# Fitting a nanobody to a helix and a strand edge

A protein surface that sets greasy side chains among charged ones poses an awkward problem: a binder has to cover the first without stranding the second away from water. The FBD domain-containing protein of Brassica cretica presented such a surface, spread across a helix, a strand and neighbouring loops.

Target sequence: MSHLEIFEWRHYNGTDQEREAAKYILGNASCLKKASFYSKSARKRDILKELESVARGSKTCMLVFE

Starting nanobody: QVQLQESGGGLVQAGGSLRLSCAASRSDFTLLYANWYRQPPGMQRELVATIAIDFGTDYADSVKGRFTISRDRARNTVYLQMNSLKPEDTGVYYCNALLISRLGYFAEMYWGQGTQVTVSS

Modelled complex:
């Protein structure tokens, strides 16, 4: 985990469980450079806004939302 | 196709112990973040314990000191050791985990089917 630099979350639906997991990854993966979240949810806009507010362990991490 | 497989549930007397297991069905996926939830009869599913690989563990207040979540890296398995069981611990226990593919760096969250834990007085 601490060496994770890139990942893609293929079916991110923004459930409570998924949001908590995302918070842990984004907040603790200090080497993370890019995290991509793919969602087909009707709530996509809200889901992406929630992720933007999450504290990040990597200040240079780029979040990609699709 | 990757799946989570749960085991270890059963019937036990109050004060007893059980160990639940949750394994990814494919060895080329790694558990990054795992939860145990439980659903008591007639109630909503509630979070019991969390393990974030390399970052720590957390527990619901009602199980602290009695339950331990852990990971066996060699078996790619997450465990919930449940000691000093009480009738109120009765319910269906679900594993919920974020798996990442080693080859593709793809992550996805999965639920297990659940395993019944019944604690009799």
């Amino acid at each position: 985990m601490s060496h994770l630099e890139i990942f893609e979350w293929r079916h991110y639906n923004g459930t409570d469980q998924e949001r908590e997991a995302a918070k842990y990854i984004l907040g603790n993966a200090s080497c993370l450079k890019k995290a991509s979240f793919y969602s087909k949810s009707a709530r996509k806009r809200d889901i992406l806004k929630e992720l933007e507010s999450v504290a990040r362990g990597s200040k240079t991490c780029m979040l990609v939302f699709e | 196709q990757v799946q989570l497989q749960e085991s270890g549930g059963g019937l036990v007397q109050a004060g007893g112990s059980l160990r639940l297991s949750c394994a990814a069905s494919r060895s080329d996926f790694t558990l990054l973040y795992a939860n145990w939830y439980r659903q008591p009869p007639g109630m909503q599913r509630e979070l019991v314990a969390t393990i974030a690989i390399d970052f720590g563990t957390d527990y619901a207040d009602s199980v602290k000191g009695r339950f331990t979540i852990s990971r066996d890296r060699a078996r790619n398995t997450v465990y919930l050791q449940m000691n000093s069981l009480k009738p109120e611990d009765t319910g269906v226990y679900y594993c919920n985990a974020l798996l990442i593919s080693r080859l593709g760096y793809f992550a996805e969250m999965y639920w297990g089917q659940g395993t019944q834990v019944t604690v009799s007085s």

Residues are numbered sequentially along each chain, without an antibody numbering scheme. Every target residue mentioned here is numbered below 30, and every binder residue above 30.

In the starting model, the binder's CDR1 and CDR2 loops lay against the target helix around A21 and Y24. CDR3 paired its backbone with target E8 and R10 and reached H11. Each design was compared with the best so far, called the reference. All structures were predicted, and the effect of each change was judged from those predictions without any measurement.

## The helix face and its surroundings

The design combining D54Y in CDR2 with N96H and F106Y in CDR3 ranked lower than the start. Y54 found target Y24, but H96 gave up the contact with Q17, and Y106 kept E8 while losing R10. The binder moved, and its Y33, Y37 and A52 also lost helix contacts, which may have outweighed the gain.

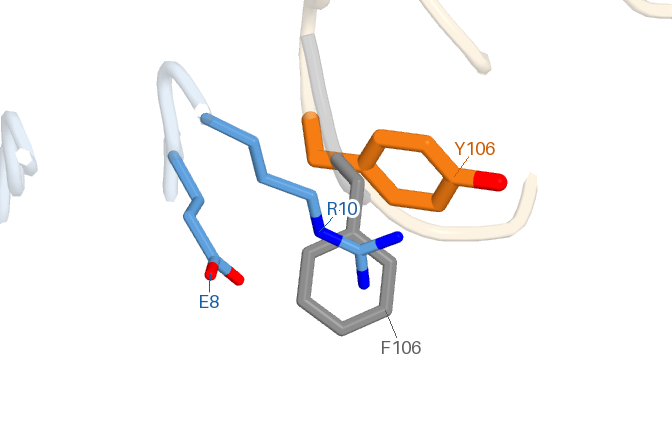
F106Y beside target E8 and R10, with the old side chain gray, the new one orange and target residues blue. Here and below, any dashes link polar atoms that lie close in one sampled model; the description keeps to bonds found in a majority of the models.

D54K, N96S and L98F together were predicted to be harmful. Binder N96 had rested against target Q17, and L98 against W9 and I25. The variant could not be placed reliably, leaving no new contacts to explain the result.

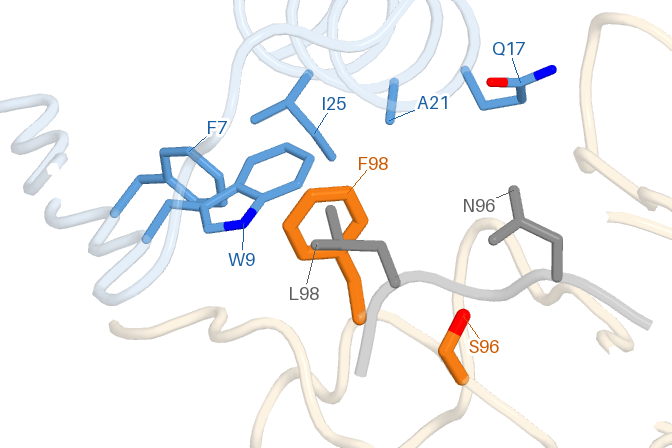
L98F and N96S with target F7, W9, Q17, A21 and I25.

L31I, in CDR1, was predicted to be harmless. Neither isomer made lasting contact with the target, so moving the side chain's branch point presumably mattered little. The start remained the reference.

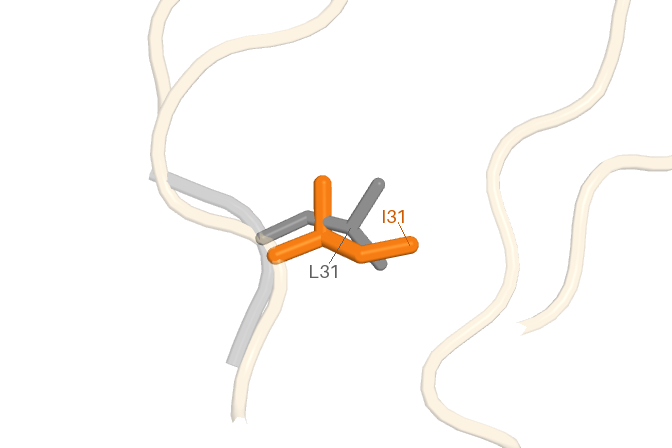
L31I, with no target residue near enough to draw.

With Y33F in CDR1, I53M in CDR2 and Y105G in CDR3, the design ranked higher and became the reference. The binder settled differently: Y33 had touched target E20, A21 and Y24, whereas F33, lacking the hydroxyl, lay against Q17, E18 and A21. I53 had only grazed M1, but the longer, flexible M53 covered A21 and Y24.

G105 kept the backbone hydrogen bond to target E8, and binder N35 and the I51 backbone gained hydrogen bonds to Q17. A better fit along the helix seemed plausible, though no substitution could be credited individually.

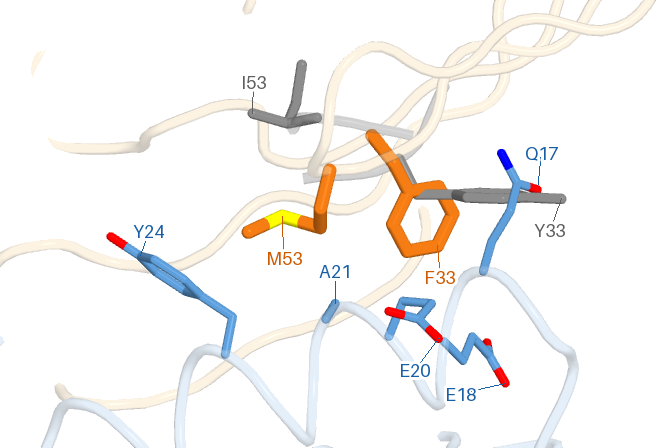
Y33F and I53M with target Q17, E18, E20, A21 and Y24, the old binder overlaid on the new pose.

The CDR3 substitutions I100L, G105L and A107E ranked far lower. No dependable pose emerged. In the reference, I100 touched target F7 and I25, G105 bonded to E8, and A107 tucked against F7 and W9 while pairing with the strand. A charged glutamate beside those aromatic rings was one possible cause.

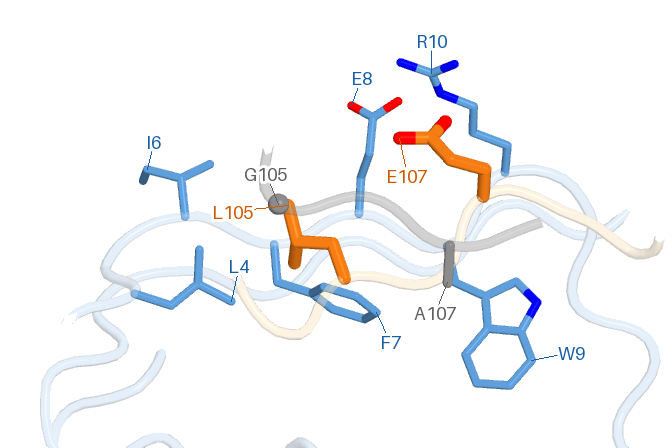
A107E and G105L near target F7, E8, W9 and R10, the variant overlaid on the earlier pose.

F33T, M53F and M109Y were predicted to be very harmful as well. They shrank the side chain over target Q17, E18 and A21, stiffened the one over A21 and Y24, and enlarged a CDR3 residue at the fringe of E18. The resulting arrangement was too uncertain to show which mattered.

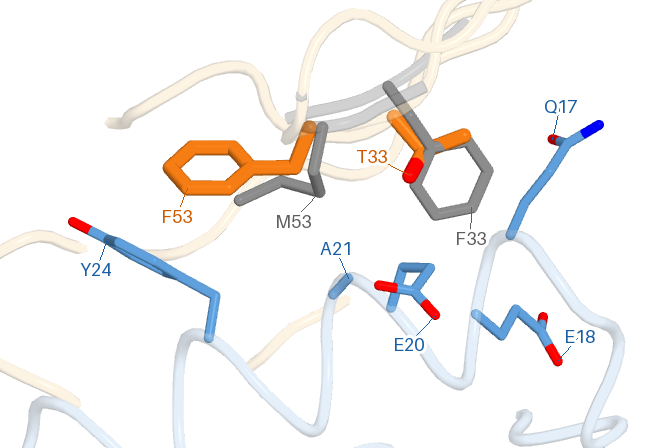
F33T and M53F with target Q17, E18, E20, A21 and Y24.

## CDR3 along the strand and the H11 loop

G104R, F106Y and E108D were predicted to be helpful, and all were carried forward. Position 104 stayed clear of the target, while Y106 kept R10 and let go of E8. E108 had hydrogen-bonded to target H11; the shorter D108 did so too, but also bonded to its backbone and nestled against it. That closer fit may have offset the loss of the backbone bonds from binder I51 to Q17 and A107 to R10.

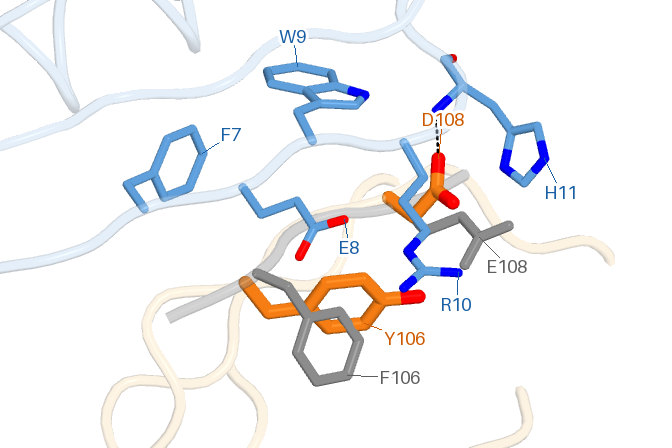
E108D and F106Y with target F7, E8, W9, R10 and H11.

Y106L left the ranking essentially unchanged and was not kept. Leucine leaned on target E8 where tyrosine had leaned on R10, suggesting that an aromatic ring was optional here.

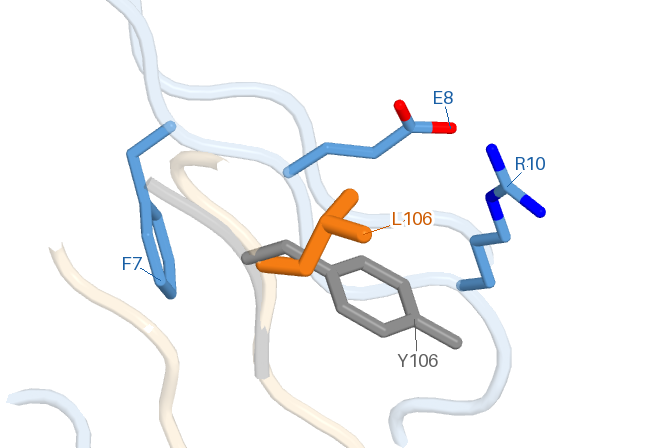
Y106L beside target F7, E8 and R10.

A design with T50L in CDR2, plus I100V and G105E, ranked much lower. T50 had skimmed target Q17, I100 had touched M1 and I25, and G105 had paired with E8. Valine offered less reach and glutamate put an acid near E8, but without a trustworthy pose these remained guesses.

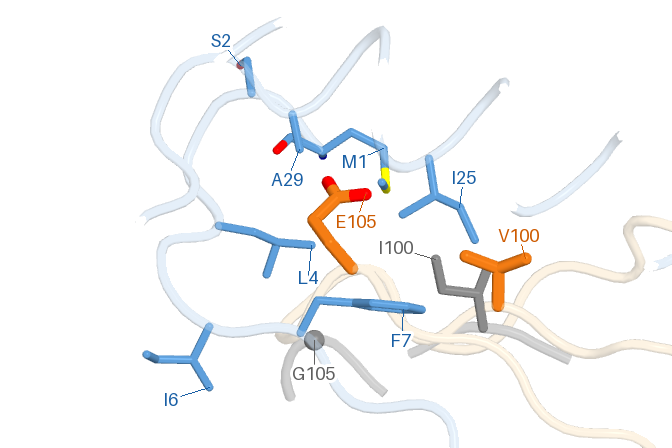
G105E and I100V near target M1, L4, I6, F7 and I25, the variant overlaid on the earlier pose.

I51V, R102Y and R104Q were collectively predicted to be harmless, and the reference stood. V51 stayed at the margin of target Q17, and Q104 remained out of contact. Y102 met M1 where arginine had brushed L4, while binder I100 traded M1 for F7. These exchanges apparently balanced out.

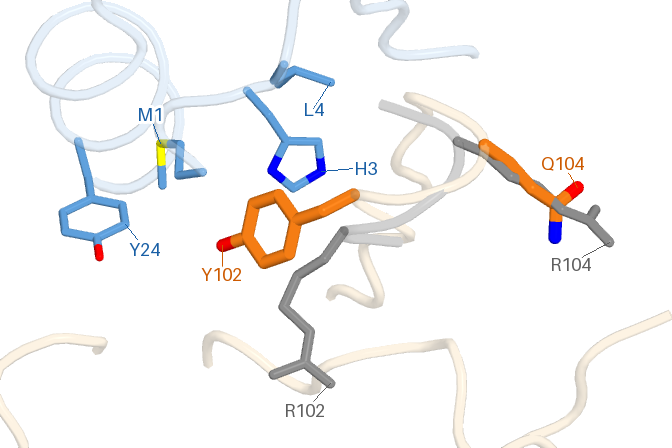
R102Y and R104Q with target M1, H3, L4 and Y24.

## Side chains across the helix and strand

F33W, L98F and I100R sent the design far down the ranking. W33 lay against target E20 and A21, abandoning Q17 and E18. F98 spread from W9 onto F7 and I25, but R100 left M1 and I25 and hardly reached L4. The binder shifted and lost the G105 bond to E8, perhaps because this nonpolar patch suited neither the added bulk nor the charge.

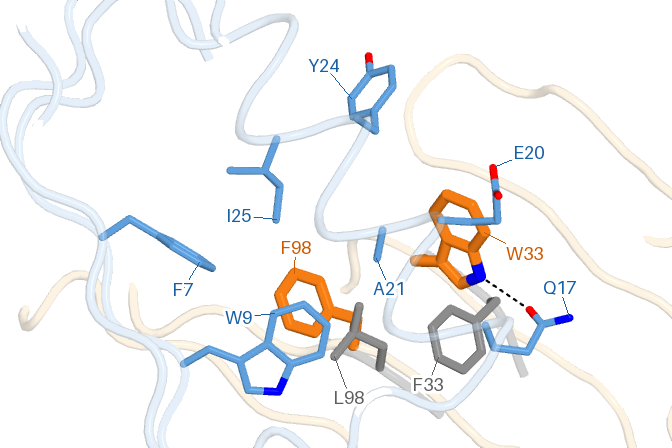
F33W and L98F with target F7, W9, Q17, E20, A21, Y24 and I25.

On its own, F33I ranked far lower. Isoleucine retained target Q17 and A21 but missed E18. Binder M109 lost E18 too, and D108 lost its bond to the H11 backbone. The flat phenyl ring seemed to provide coverage that a smaller, branched side chain could not.

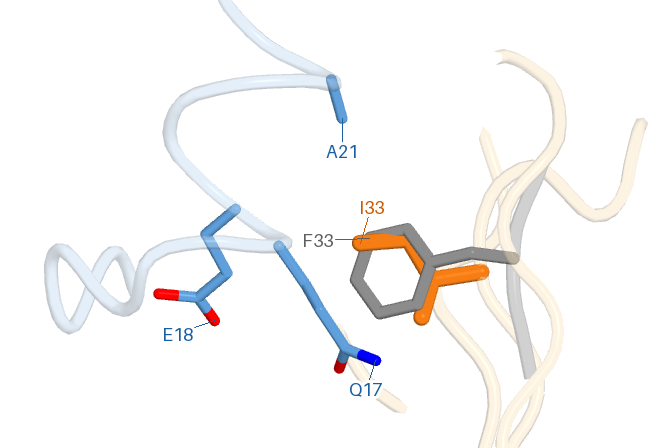
F33I with target Q17, E18 and A21.

D108A was predicted to be strongly harmful. Removing the carboxylate erased the hydrogen bonds and close fit with target H11, leaving alanine faintly touching E8 in a displaced binder. This pointed to the aspartate as a polar anchor.

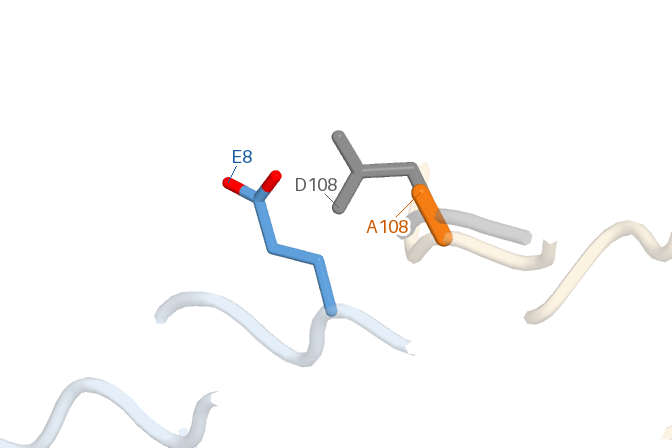
D108A with target E8, the old binder overlaid on the new pose.

The single substitution I100F ranked higher, giving a new reference. Isoleucine had contacted target M1 and I25; phenylalanine held both and added F7. Its ring probably filled this hydrophobic patch more completely.

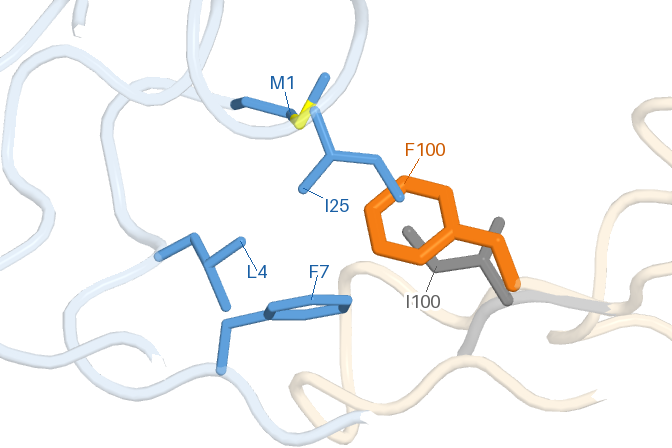
I100F among target M1, L4, F7 and I25.

F100W ranked much lower. Tryptophan gave up target M1, F7 and I25 for L4, and the binder moved, pulling F33 off Q17 and E18 and M53 off A21. The larger indole apparently exceeded the space available.

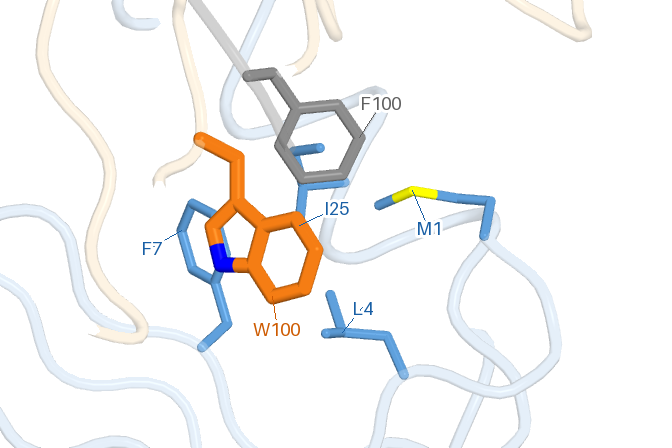
F100W among target M1, L4, F7 and I25.

For L98Y, the predicted harm was large. Tyrosine preserved leucine's contact with target W9 and added hydrogen bonds to E18 and the H11 backbone. However, binder D108 lost its own bond to that backbone, and M109 lost E18. The new bonds may simply have displaced more useful interactions.

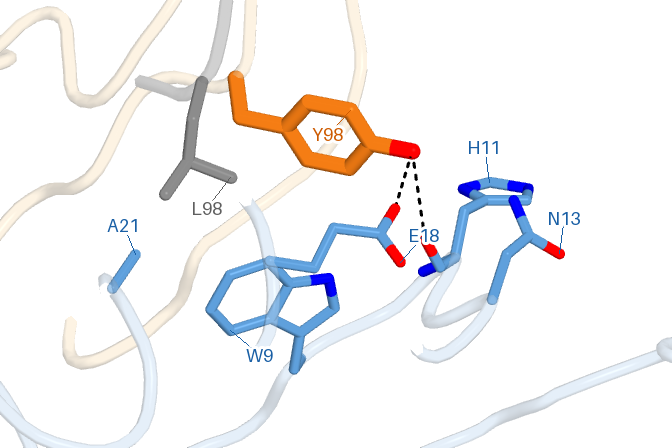
L98Y with target W9, H11, N13, E18 and A21.

R102L, A107V and M109L together ranked far lower. L102 added target L4 to M1, and V107 kept F7, W9 and the E8 backbone bond while gaining one to R10. Yet L109 drew back from E18, and D108 again lost the H11 backbone. Those losses may have contributed, though the contacts did not fully explain so large a drop.

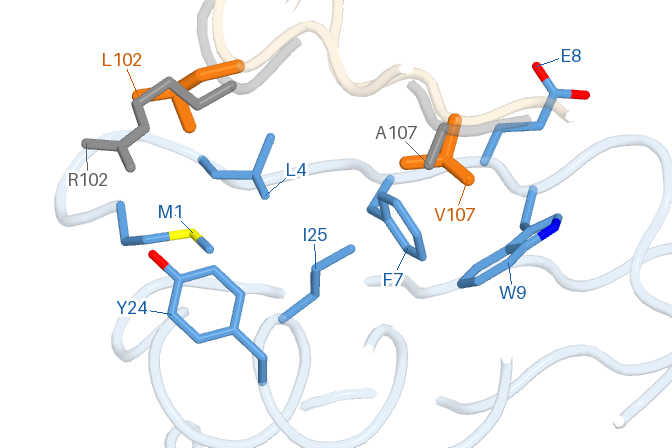
A107V and R102L with target M1, L4, F7, E8, W9, Y24 and I25.

## The whole interface

The best design carried Y33F, I53M, I100F, G104R, Y105G, F106Y and E108D. It ranked far higher than the start, and its interface was predicted with confidence.

Final sequence: QVQLQESGGGLVQAGGSLRLSCAASRSDFTLLFANWYRQPPGMQRELVATIAMDFGTDYADSVKGRFTISRDRARNTVYLQMNSLKPEDTGVYYCNALLFSRLRGYADMYWGQGTQVTVSS

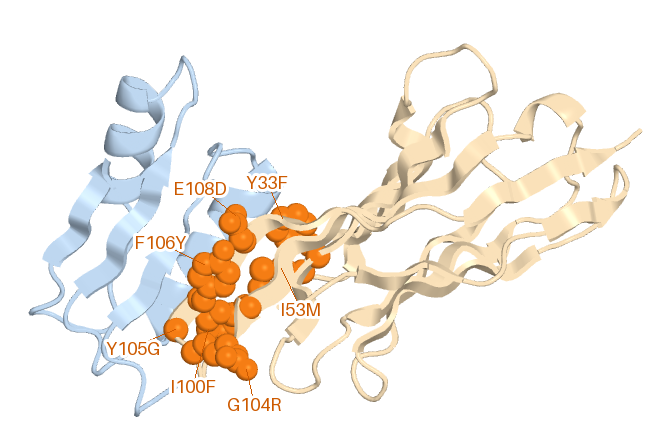
The final complex, with the target pale blue, the binder pale orange and side chains that differ from the start as orange spheres.

On the target helix, the predictions favored phenylalanine at binder position 33, covering Q17, E18 and A21. It was accompanied by a flexible M53 over A21 and Y24, N35 hydrogen-bonding to Q17, and M109 against E18. The target's M1, F7 and I25 patch also favored phenylalanine, at position 100, with leucine at 98 against W9.

Along the strand, the favored arrangement paired the backbones of binder G105 and A107 with target E8, and used D108 to hold H11 and its backbone. Positions 31, 51, 102, 104 and 106 tolerated the replacements in the designs that ranked level with their reference.

The clearest things to avoid were isoleucine at 33, tyrosine at 98, tryptophan at 100 and alanine at 108. Larger side chains at 107, and charges at 100 or 105, were suspect but were tested only in combinations. Overall, the predictions favored closely fitted hydrophobic side chains that left the strand pairing and the H11 hydrogen bonds intact.